# Editing an antibody Fv against a Campylobacterota HPt domain-containing protein

This site posed a problem of mixed chemistry: a binder had to cover aromatic and aliphatic side chains while also satisfying the amides and charges beside them. The surface, mostly helical, belonged to an HPt domain-containing protein from Campylobacterota. All structures and binding effects described here were computed, not measured.

Target: MGTLMKESLDIAAEKFKSFGFNEEQINQLLATGKRDLEQEIEKLKTLLAEDSFNHEKINQSLHAIKGLLYNLGNNEAGDIMAELKNNQDSSEQINKIKKTLNL

Starting Fv: VH: QVQLVQSGAEVKKPGSSVKVSCKASGGTFSYIVYSWVRQAPGQGLEYLGEVLELIDHTNYNKKFKGRVTITADKSTSTAYMELSSLRSEDTAVYYCARFRPRLNPKEENPIYWGQGTMVTVSS VL: DVVMTQSPLSLPVTLGQPASISCRSSQSLLDDDGYTDLNWFQQRPGQSPRRLIYKISDRSSGVPDRFSGSGSGTDFTLKISRVEAEDVGVYYCMQDLGMSWTFGQGTKLEIK

Co-folded model of the target and the binder:
């Protein structure tokens, strides 16, 4: 979580600066982006800790995380989330999710 | 599904002001932009300006020389556009649009449009 | 300030035939990241605008594949491979250079 979060916030900060936002505005945008991404990753952690996997909800969570990463400008991480959604082998999908998000 | 509902038609006298509302329903999003566009009868689309809701950052078309004020109320999910010192050439349909800012070129960021608000300026 | 110029401004077309609309910008539309957010909108009579194309060539959800966009730099084109009666309306190119929109004048598509 720490590396993905730091990378995404660093990318977002540079993009917000390029739009001409000042430091206070950038800090407000980053705080909201961080909060939302943390919340979605915590939801996914909860789903992955259940006795049996709800793959529909897991895929919905991956879709939400993808959108948030794209919102922060982390296109590479967002593309990885999109690939994880398309995995047909559910057990392999779960293992890849845990590795990717360092869970 | 996001829906935008604008306030009703208005008839105004020259020199007065109009304030059009645009209420969004559905969905909660981190970064939201409201843009305002108008269309005079038989004419093309004209951008007025926008507001980024979270930080109240605005940008305006300089053609209007400070006559336009755009605001957003986060608590009611409503954007407002106020046009002051009205002239007959301000007669138009006014549209609001809602979308996310352009940070991510890879994903389609849908644009949701209001139904339009007719503003008529006549003596 | 960027100016977007469309041609033609009026486009009568026979049903089933192709249509092509040109949009030219006064400046390059490349942003600092090398992307161009050039959009095409359709406005049917009495309706709000609808986005057809974003990022030069990407179709919005629900837009038929007979609509395609192309171009680069300052020159962009919207093509309709086979015009249908429902395509009647005004088409606008629109550029977004970060927190600002600029529209072309519009091209009125009519059925002959």
């Amino acid at each position: 979580m720490g590396t993905l979060m730091k990378e995404s916030l660093d990318i977002a900060a540079e993009k917000f600066k390029s739009f001409g936002f000042n430091e206070e505005q950038i800090n407000q945008l980053l705080a909201t982006g961080k909060r939302d991404l943390e919340q979605e990753i915590e939801k996914l952690k909860t789903l992955l800790a259940e006795d049996s996997f709800n793959h529909e909800k897991i895929n919905q969570s991956l879709h939400a995380i993808k959108g948030l990463l794209y919102n922060l400008g982390n296109n590479e991480a967002g593309d990885i989330m999109a690939e994880l959604k398309n995995n047909q082998d559910s057990s392999e999908q779960i293992n890849k999710i845990k590795k990717t998000l360092n869970l | 599904q996001v829906q935008l509902v604008q306030s009703g038609a208005e008839v105004k006298k020259p020199g007065s002001s109009v304030k059009v509302s645009c209420k969004a329903s559905g969905g909660t999003f981190s970064y939201i932009v409201y843009s305002w566009v108008r269309q005079a009868p038989g004419q093309g689309l004209e951008y007025l300006g926008e507001v980024l809701e979270l930080i109240d950052h605005t940008n305006y078309n300089k053609k209007f020389k400070g006559r336009v004020t755009i605001t957003a109320d986060k608590s009611t999910s409503t954007a407002y556009m106020e046009l002051s010192s009205l002239r007959s050439e301000d007669t138009a349909v006014y549209y609001c649009a809602r979308f996310r800012p352009r940070l991510n070129p890879k994903e389609e960021n849908p644009i949701y449009w209001g139904q339009g608000t007719m503003v008529t300026v006549s003596s | 300030d960027v100016v977007m110029t469309q041609s033609p401004l009026s486009l009568p077309v026979t049903l089933g035939q192709p249509a092509s609309i040109s949009c030219r910008s006064s400046q390059s539309l490349l942003d600092d990241d090398g992307y161009t957010d050039l959009n095409w909108f359709q406005q049917r009579p009495g309706q709000s605008p609808r986005r057809l194309i974003y990022k030069i060539s990407d179709r919005s959800s629900g837009v038929p594949d007979r609509f395609s966009g192309s171009g680069s730099g300052t020159d962009f084109t919207l093509k309709i491979s086979r015009v249908e009666a429902e395509d009647v309306g005004v088409y606008y190119c629109m550029q977004d250079l970060g927190m600002s929109w600029t529209f072309g004048q519009g091209t009125k598509l009519e059925i002959k």

Numbering runs sequentially along each chain, without an antibody scheme. Binder residues are marked heavy or light, and unmarked residues are the target's. Each mutant was built on and compared with the best design so far, initially the starting Fv.

## Heavy p.Arg102Lys

Basically, p.Arg102Lys left predicted binding about where it was. Either side chain at this CDR-H3 position only grazed Phe19, so there was probably little to gain or lose. Heavy Arg100 lost its hydrogen bond to Asn71 without evident cost. The edit was not kept.

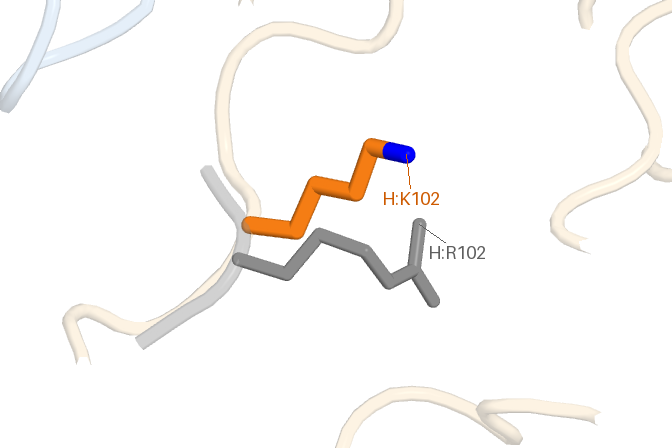
Heavy p.Arg102Lys, with the old side chain gray and the new one orange; target residues, blue in other close-ups, are too distant to appear. Here and below, any dashes link polar atoms that lie close in one sampled model; a bond that most other predictions lack is treated as absent in the text.

## Heavy p.Arg100Tyr

Applied to this binder, p.Arg100Tyr was predicted to be roughly neutral, and it was dropped. The CDR-H3 arginine had touched and hydrogen-bonded to Asn71, whereas tyrosine made no lasting contact. Its neighbours may have compensated: heavy Arg102 bonded to Asn71, and heavy Leu103 reached Ala12 and Leu72.

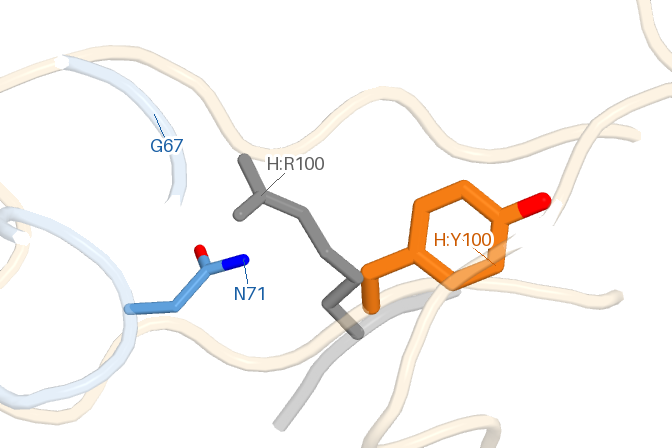
Heavy p.Arg100Tyr beside target Gly67 and Asn71.

## Heavy p.Arg100Gln

From what the model said, p.Arg100Gln likely enhanced binding, making this mutant the best design so far. Glutamine preserved the packing and hydrogen bond with Asn71, and heavy Leu103 gained contact with Leu72. A shorter, neutral amide may have satisfied Asn71 while letting the loop settle better.

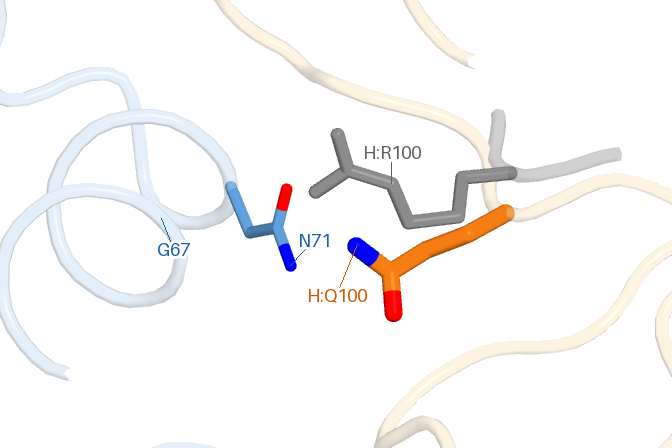
Heavy p.Arg100Gln beside target Gly67 and Asn71.

## Heavy p.Ser30Arg

In CDR-H1, p.Ser30Arg pushed predicted binding downward and was discarded. Serine's hydrogen bond to Asp36 became a salt bridge, and arginine also reached Gly33 and bonded to Asn71. However, heavy Gln100 lost its Asn71 bond, heavy Leu54 left Thr32, and heavy Leu103 left Phe19. Accommodating the long side chain apparently cost more than it returned.

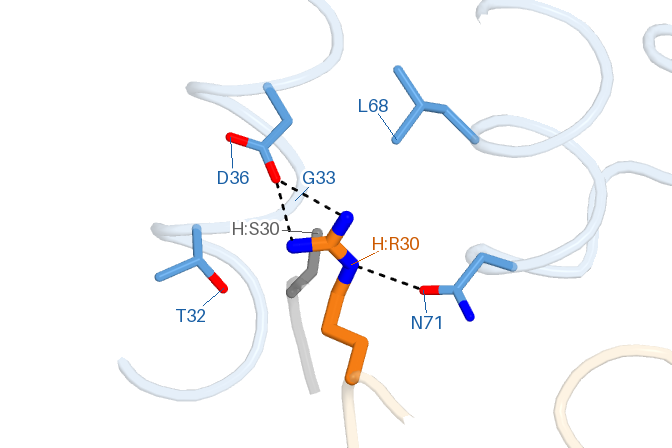
Heavy p.Ser30Arg with target Thr32, Gly33, Asp36 and Asn71.

## Heavy p.Leu54His

The CDR-H2 edit p.Leu54His was predicted to be highly detrimental, so leucine stayed. It had rested against Leu29 and Thr32, where a rigid, polar ring might fit poorly. The mutant could not be placed reliably on the target, leaving the cause uncertain.

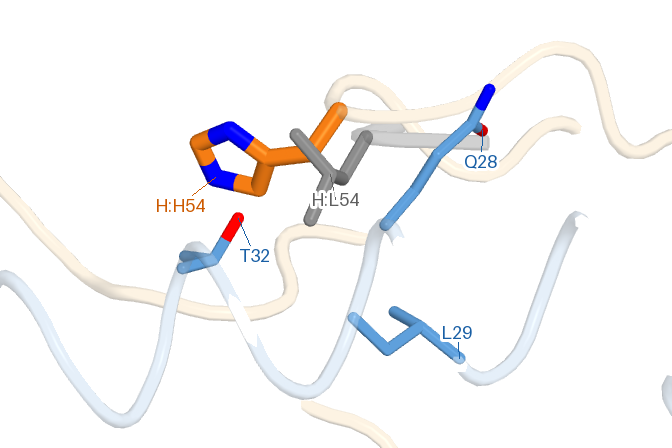
Heavy p.Leu54His with target Gln28, Leu29 and Thr32.

## Heavy p.Leu52Ile

According to the model, p.Leu52Ile likely diminished binding greatly, and it was dropped. Both isomers touched Phe21 from CDR-H2, but heavy Gln100 lost its Asn71 bond and heavy Asn104 left Tyr70. Branching nearer the backbone may have shifted the fit, though these contacts hardly explained so large a penalty.

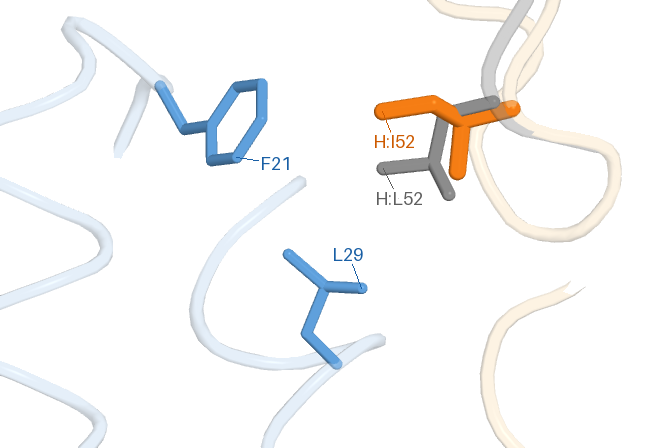
Heavy p.Leu52Ile near target Phe21 and Leu29.

## Heavy p.Ile55Met

Basically, p.Ile55Met sent predicted binding far downward and was not kept. This CDR-H2 isoleucine had nestled among Phe21, Gln25, Gln28 and Leu29, while the mutant gave no trustworthy complex. Since methionine is also hydrophobic, the compact, branched shape probably mattered.

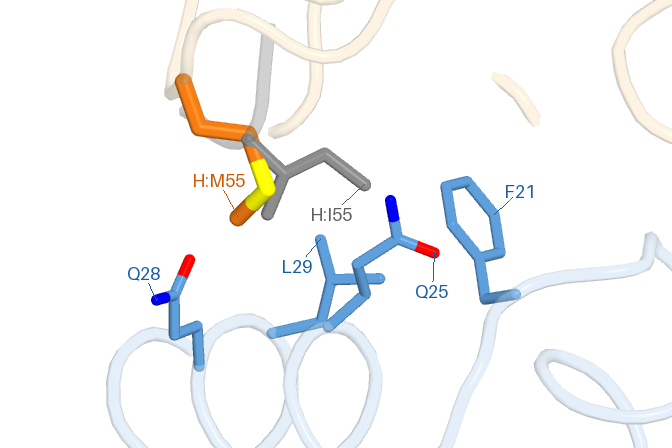
Heavy p.Ile55Met among target Phe21, Gln25, Gln28 and Leu29.

## Heavy p.Tyr31Leu and heavy p.Ile55Tyr

Applied together, p.Tyr31Leu and p.Ile55Tyr were predicted to be severely detrimental, and both were discarded. Heavy Tyr31 in CDR-H1 had covered Phe16, Leu29 and Thr32 and hydrogen-bonded to the Leu29 backbone, which a leucine side chain cannot do. Heavy Ile55 had also touched Leu29. No dependable binding mode emerged, and the blame could not be divided.

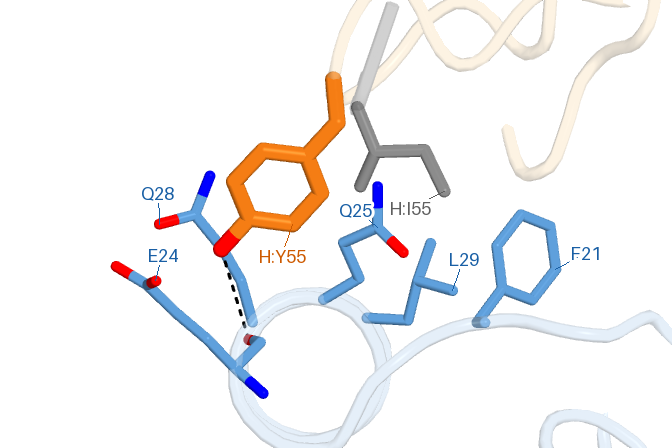
Heavy p.Ile55Tyr with target Phe21, Glu24, Gln25, Gln28 and Leu29.

## Heavy p.Leu103Ser and heavy p.Glu107Trp

From what the model said, p.Leu103Ser with p.Glu107Trp likely weakened binding greatly, so neither CDR-H3 edit stayed. Leucine had contacted Ala12, Lys15, Phe16, Phe19, Asn71 and Leu72, whereas serine merely brushed Lys15 and Tyr70. Tryptophan lay against Lys66 and Tyr70 but forfeited glutamate's salt bridge to Lys66. Lost hydrophobic burial and lost charge pairing could both have contributed.

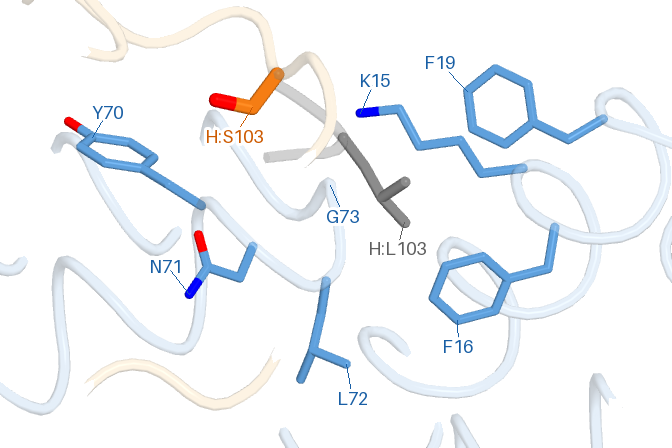
Heavy p.Leu103Ser with target Lys15, Phe16, Phe19, Tyr70 and Leu72.

## Heavy p.His57Phe and heavy p.Pro101Leu

Together, p.His57Phe and p.Pro101Leu pushed predicted binding upward, and both entered the best design so far. In CDR-H2, phenylalanine maintained histidine's contact with Phe21. In CDR-H3, proline had only skimmed Asn71, while leucine settled against Phe19. Better hydrophobic cover of these rings plausibly outweighed the lost contact between light Met99 and Phe21, although neither edit was tested alone.

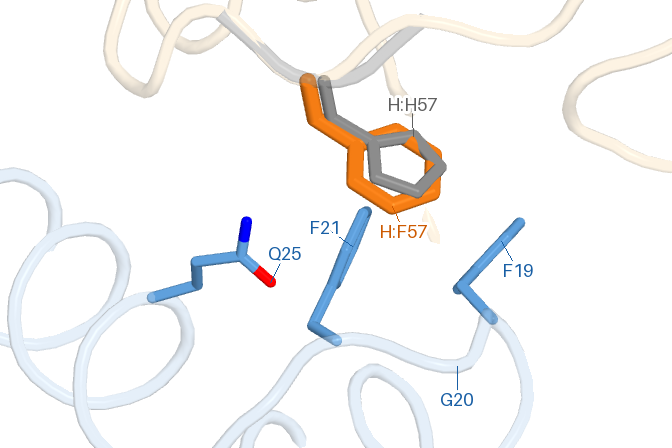
Heavy p.His57Phe near target Phe19, Gly20, Phe21 and Gln25.

## Heavy p.Leu52Gly and light p.Asp33Asn

In this binder, heavy p.Leu52Gly with light p.Asp33Asn was predicted to be strongly detrimental, and the pair was dropped. Glycine removed a side chain that had met Phe21, and asparagine removed the CDR-L1 charge that had paired with Lys15. Either loss could have mattered, but there was no reliable complex to inspect.

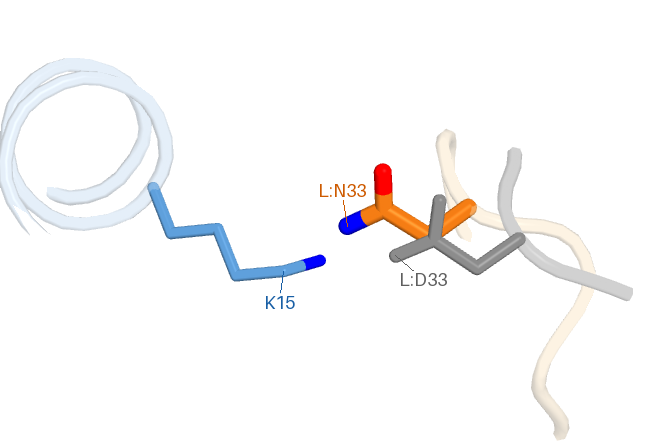
Light p.Asp33Asn near target Lys15, with the mutant laid onto the earlier design's pose.

## Heavy p.Leu54Asn and light p.Asp33Glu

The model suggested that heavy p.Leu54Asn with light p.Asp33Glu likely diminished binding, so neither was retained. Glutamate preserved the Lys15 salt bridge and added packing there. Asparagine exchanged leucine's contacts with Leu29 and Thr32 for a faint touch on Thr32, and heavy Gln100 lost its Asn71 bond. The heavy-chain losses looked the likelier cause, but were not isolated.

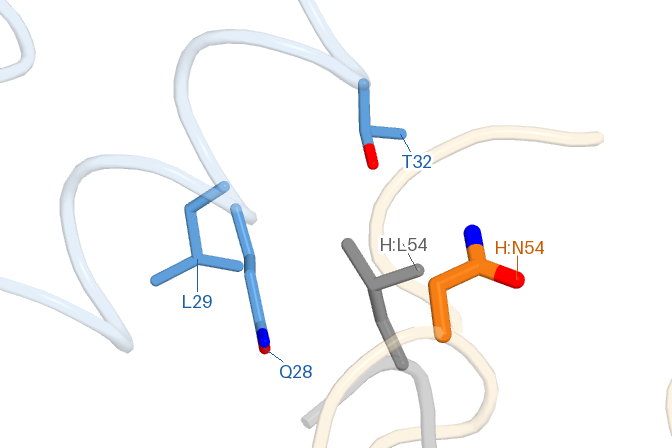
Heavy p.Leu54Asn with target Gln28, Leu29 and Thr32.

## Light p.Gly98Asn

Basically, p.Gly98Asn moved predicted binding nowhere and was left out. The CDR-L3 glycine had scarcely reached Phe19, and asparagine found no stable partner, suggesting a peripheral position. Light Met99 gained contact with Phe21 to no clear benefit.

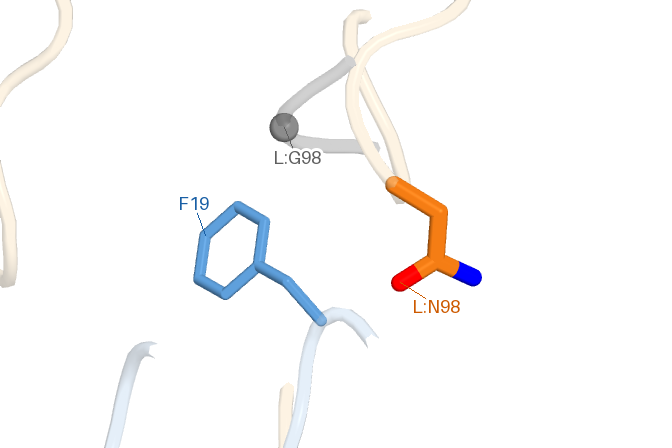
Light p.Gly98Asn near target Phe19.

## Heavy p.Ile55Tyr

Applied alone, p.Ile55Tyr was predicted to be very detrimental, so isoleucine stayed. Its packing against Phe21, Gln25, Gln28 and Leu29 gave way to glancing contacts with Leu29 and Thr32, and heavy Gln100 lost its Asn71 bond. As with methionine, the replacement's shape probably did not suit this niche.

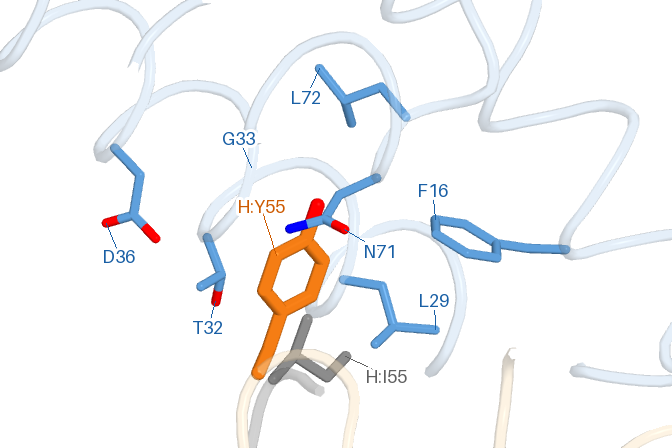
Heavy p.Ile55Tyr with target Phe16, Leu29, Thr32 and Asn71, the old binder laid onto the new pose.

## Heavy p.Asn104Thr

From what the model said, p.Asn104Thr likely enhanced binding, and it joined the best design so far. Threonine kept asparagine's packing and hydrogen bond with Asn75 while adding contact with Tyr70 and Gly73. Nearby in CDR-H3, heavy Arg102 settled against Asn71 and heavy Glu107 against Lys66. A hydroxyl paired with a methyl group seemed to suit this partly polar surface.

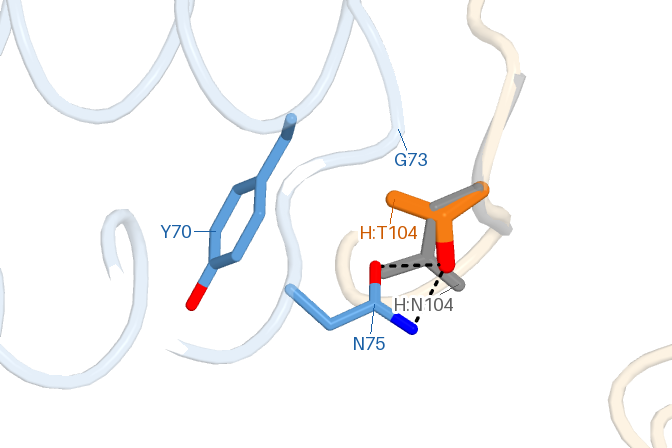
Heavy p.Asn104Thr beside target Tyr70, Gly73 and Asn75.

## Heavy p.Tyr31Arg and heavy p.Gln100Thr

Combined, p.Tyr31Arg and p.Gln100Thr pushed predicted binding downward and were discarded. Arginine still touched Phe16 and Leu29, but bonded to Asn71 where tyrosine had bonded to the backbone of Leu29 and Gly33. Threonine lost glutamine's Asn71 bond, as did heavy Arg102 its own, and heavy Ser30 released Asp36. The pair seemed to disrupt a wider polar network.

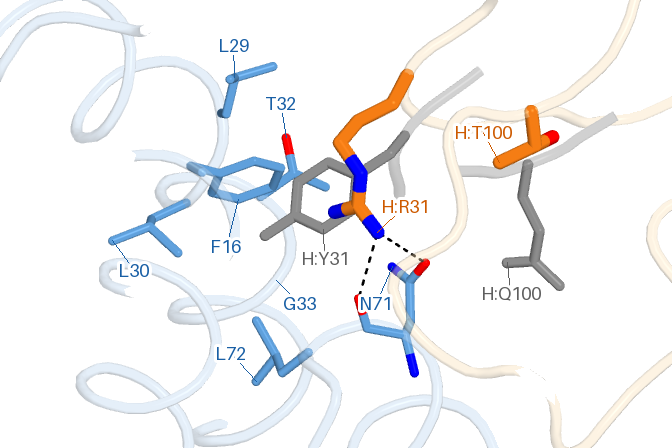
Heavy p.Tyr31Arg and p.Gln100Thr with target Phe16, Leu29, Gly33 and Asn71.

## Heavy p.Tyr31Ile and heavy p.Ile55Asn

Applied to this binder, p.Tyr31Ile with p.Ile55Asn was predicted to be severely detrimental, and neither was kept. The edits removed the tyrosine that had bonded to the target backbone and made the side chain beside Phe21 and Leu29 polar. Both were plausible causes, but the mutant's placement was too uncertain to tell.

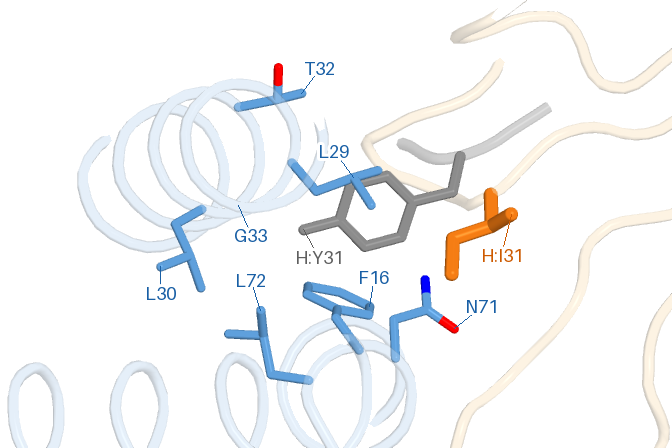
Heavy p.Tyr31Ile with target Phe16, Leu29, Thr32, Gly33 and Leu72.

## Heavy p.Leu54Glu and heavy p.Leu101Phe

By the model's account, p.Leu54Glu with p.Leu101Phe likely enhanced binding, and both were carried forward. Heavy Phe101 reached Phe16, Phe19 and Phe21, where leucine had met only Phe19. Heavy Glu54 gave up Leu29 but touched and hydrogen-bonded to Thr32. New hydrogen bonds also joined the heavy Ile55 backbone to Gln25 and heavy Thr104 to the Tyr70 backbone, while heavy Tyr31 left Phe16. Aromatic packing was an attractive explanation, but neither edit's share was isolated.

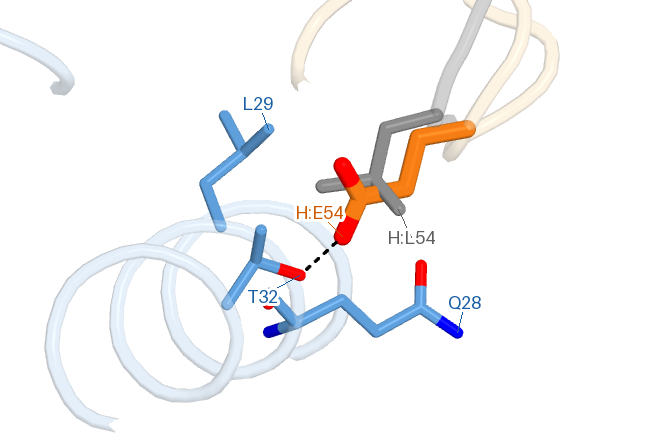
Heavy p.Leu54Glu with target Gln28, Leu29 and Thr32.

## The resulting design and what the predictions favored

The overall best design carried heavy p.Leu54Glu, p.His57Phe, p.Arg100Gln, p.Pro101Phe (by way of leucine) and p.Asn104Thr. It was predicted to bind far better than the start, with a confidently modelled interface.

Final Fv: VH: QVQLVQSGAEVKKPGSSVKVSCKASGGTFSYIVYSWVRQAPGQGLEYLGEVLEEIDFTNYNKKFKGRVTITADKSTSTAYMELSSLRSEDTAVYYCARFQFRLTPKEENPIYWGQGTMVTVSS VL: DVVMTQSPLSLPVTLGQPASISCRSSQSLLDDDGYTDLNWFQQRPGQSPRRLIYKISDRSSGVPDRFSGSGSGTDFTLKISRVEAEDVGVYYCMQDLGMSWTFGQGTKLEIK

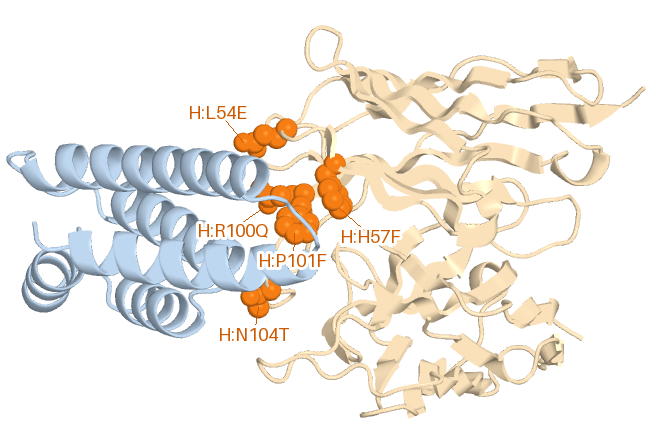
The whole final complex, with the target pale blue, the binder pale orange and side chains that differ from the start as orange spheres.

The predictions favored close-fitting hydrophobic cover for target Phe16, Phe19, Phe21 and Leu29. This came from aliphatic heavy Leu52, Ile55 and Leu103, aromatic heavy Phe57 and Phe101, and heavy Tyr31, which also hydrogen-bonded to the target backbone.

Around that core, they favored modest, neutral polar side chains: heavy Ser30 for Asp36, heavy Gln100 for Asn71, and heavy Thr104 for Tyr70 and Asn75. Complementary charges remained too, with light Asp33 facing Lys15, heavy Glu107 facing Lys66, and the never-edited heavy Lys106 facing Asp79.

The clearest things to avoid were reshaping heavy Leu52 or Ile55, even conservatively, and placing arginine at heavy position 30. Replacing heavy Tyr31 or Leu103 also fared poorly, though this was only tried in paired edits. Heavy position 54 followed no simple polarity rule: histidine was strongly disfavored alone, asparagine belonged to a disfavored pair, and glutamate was favored in company with heavy Phe101.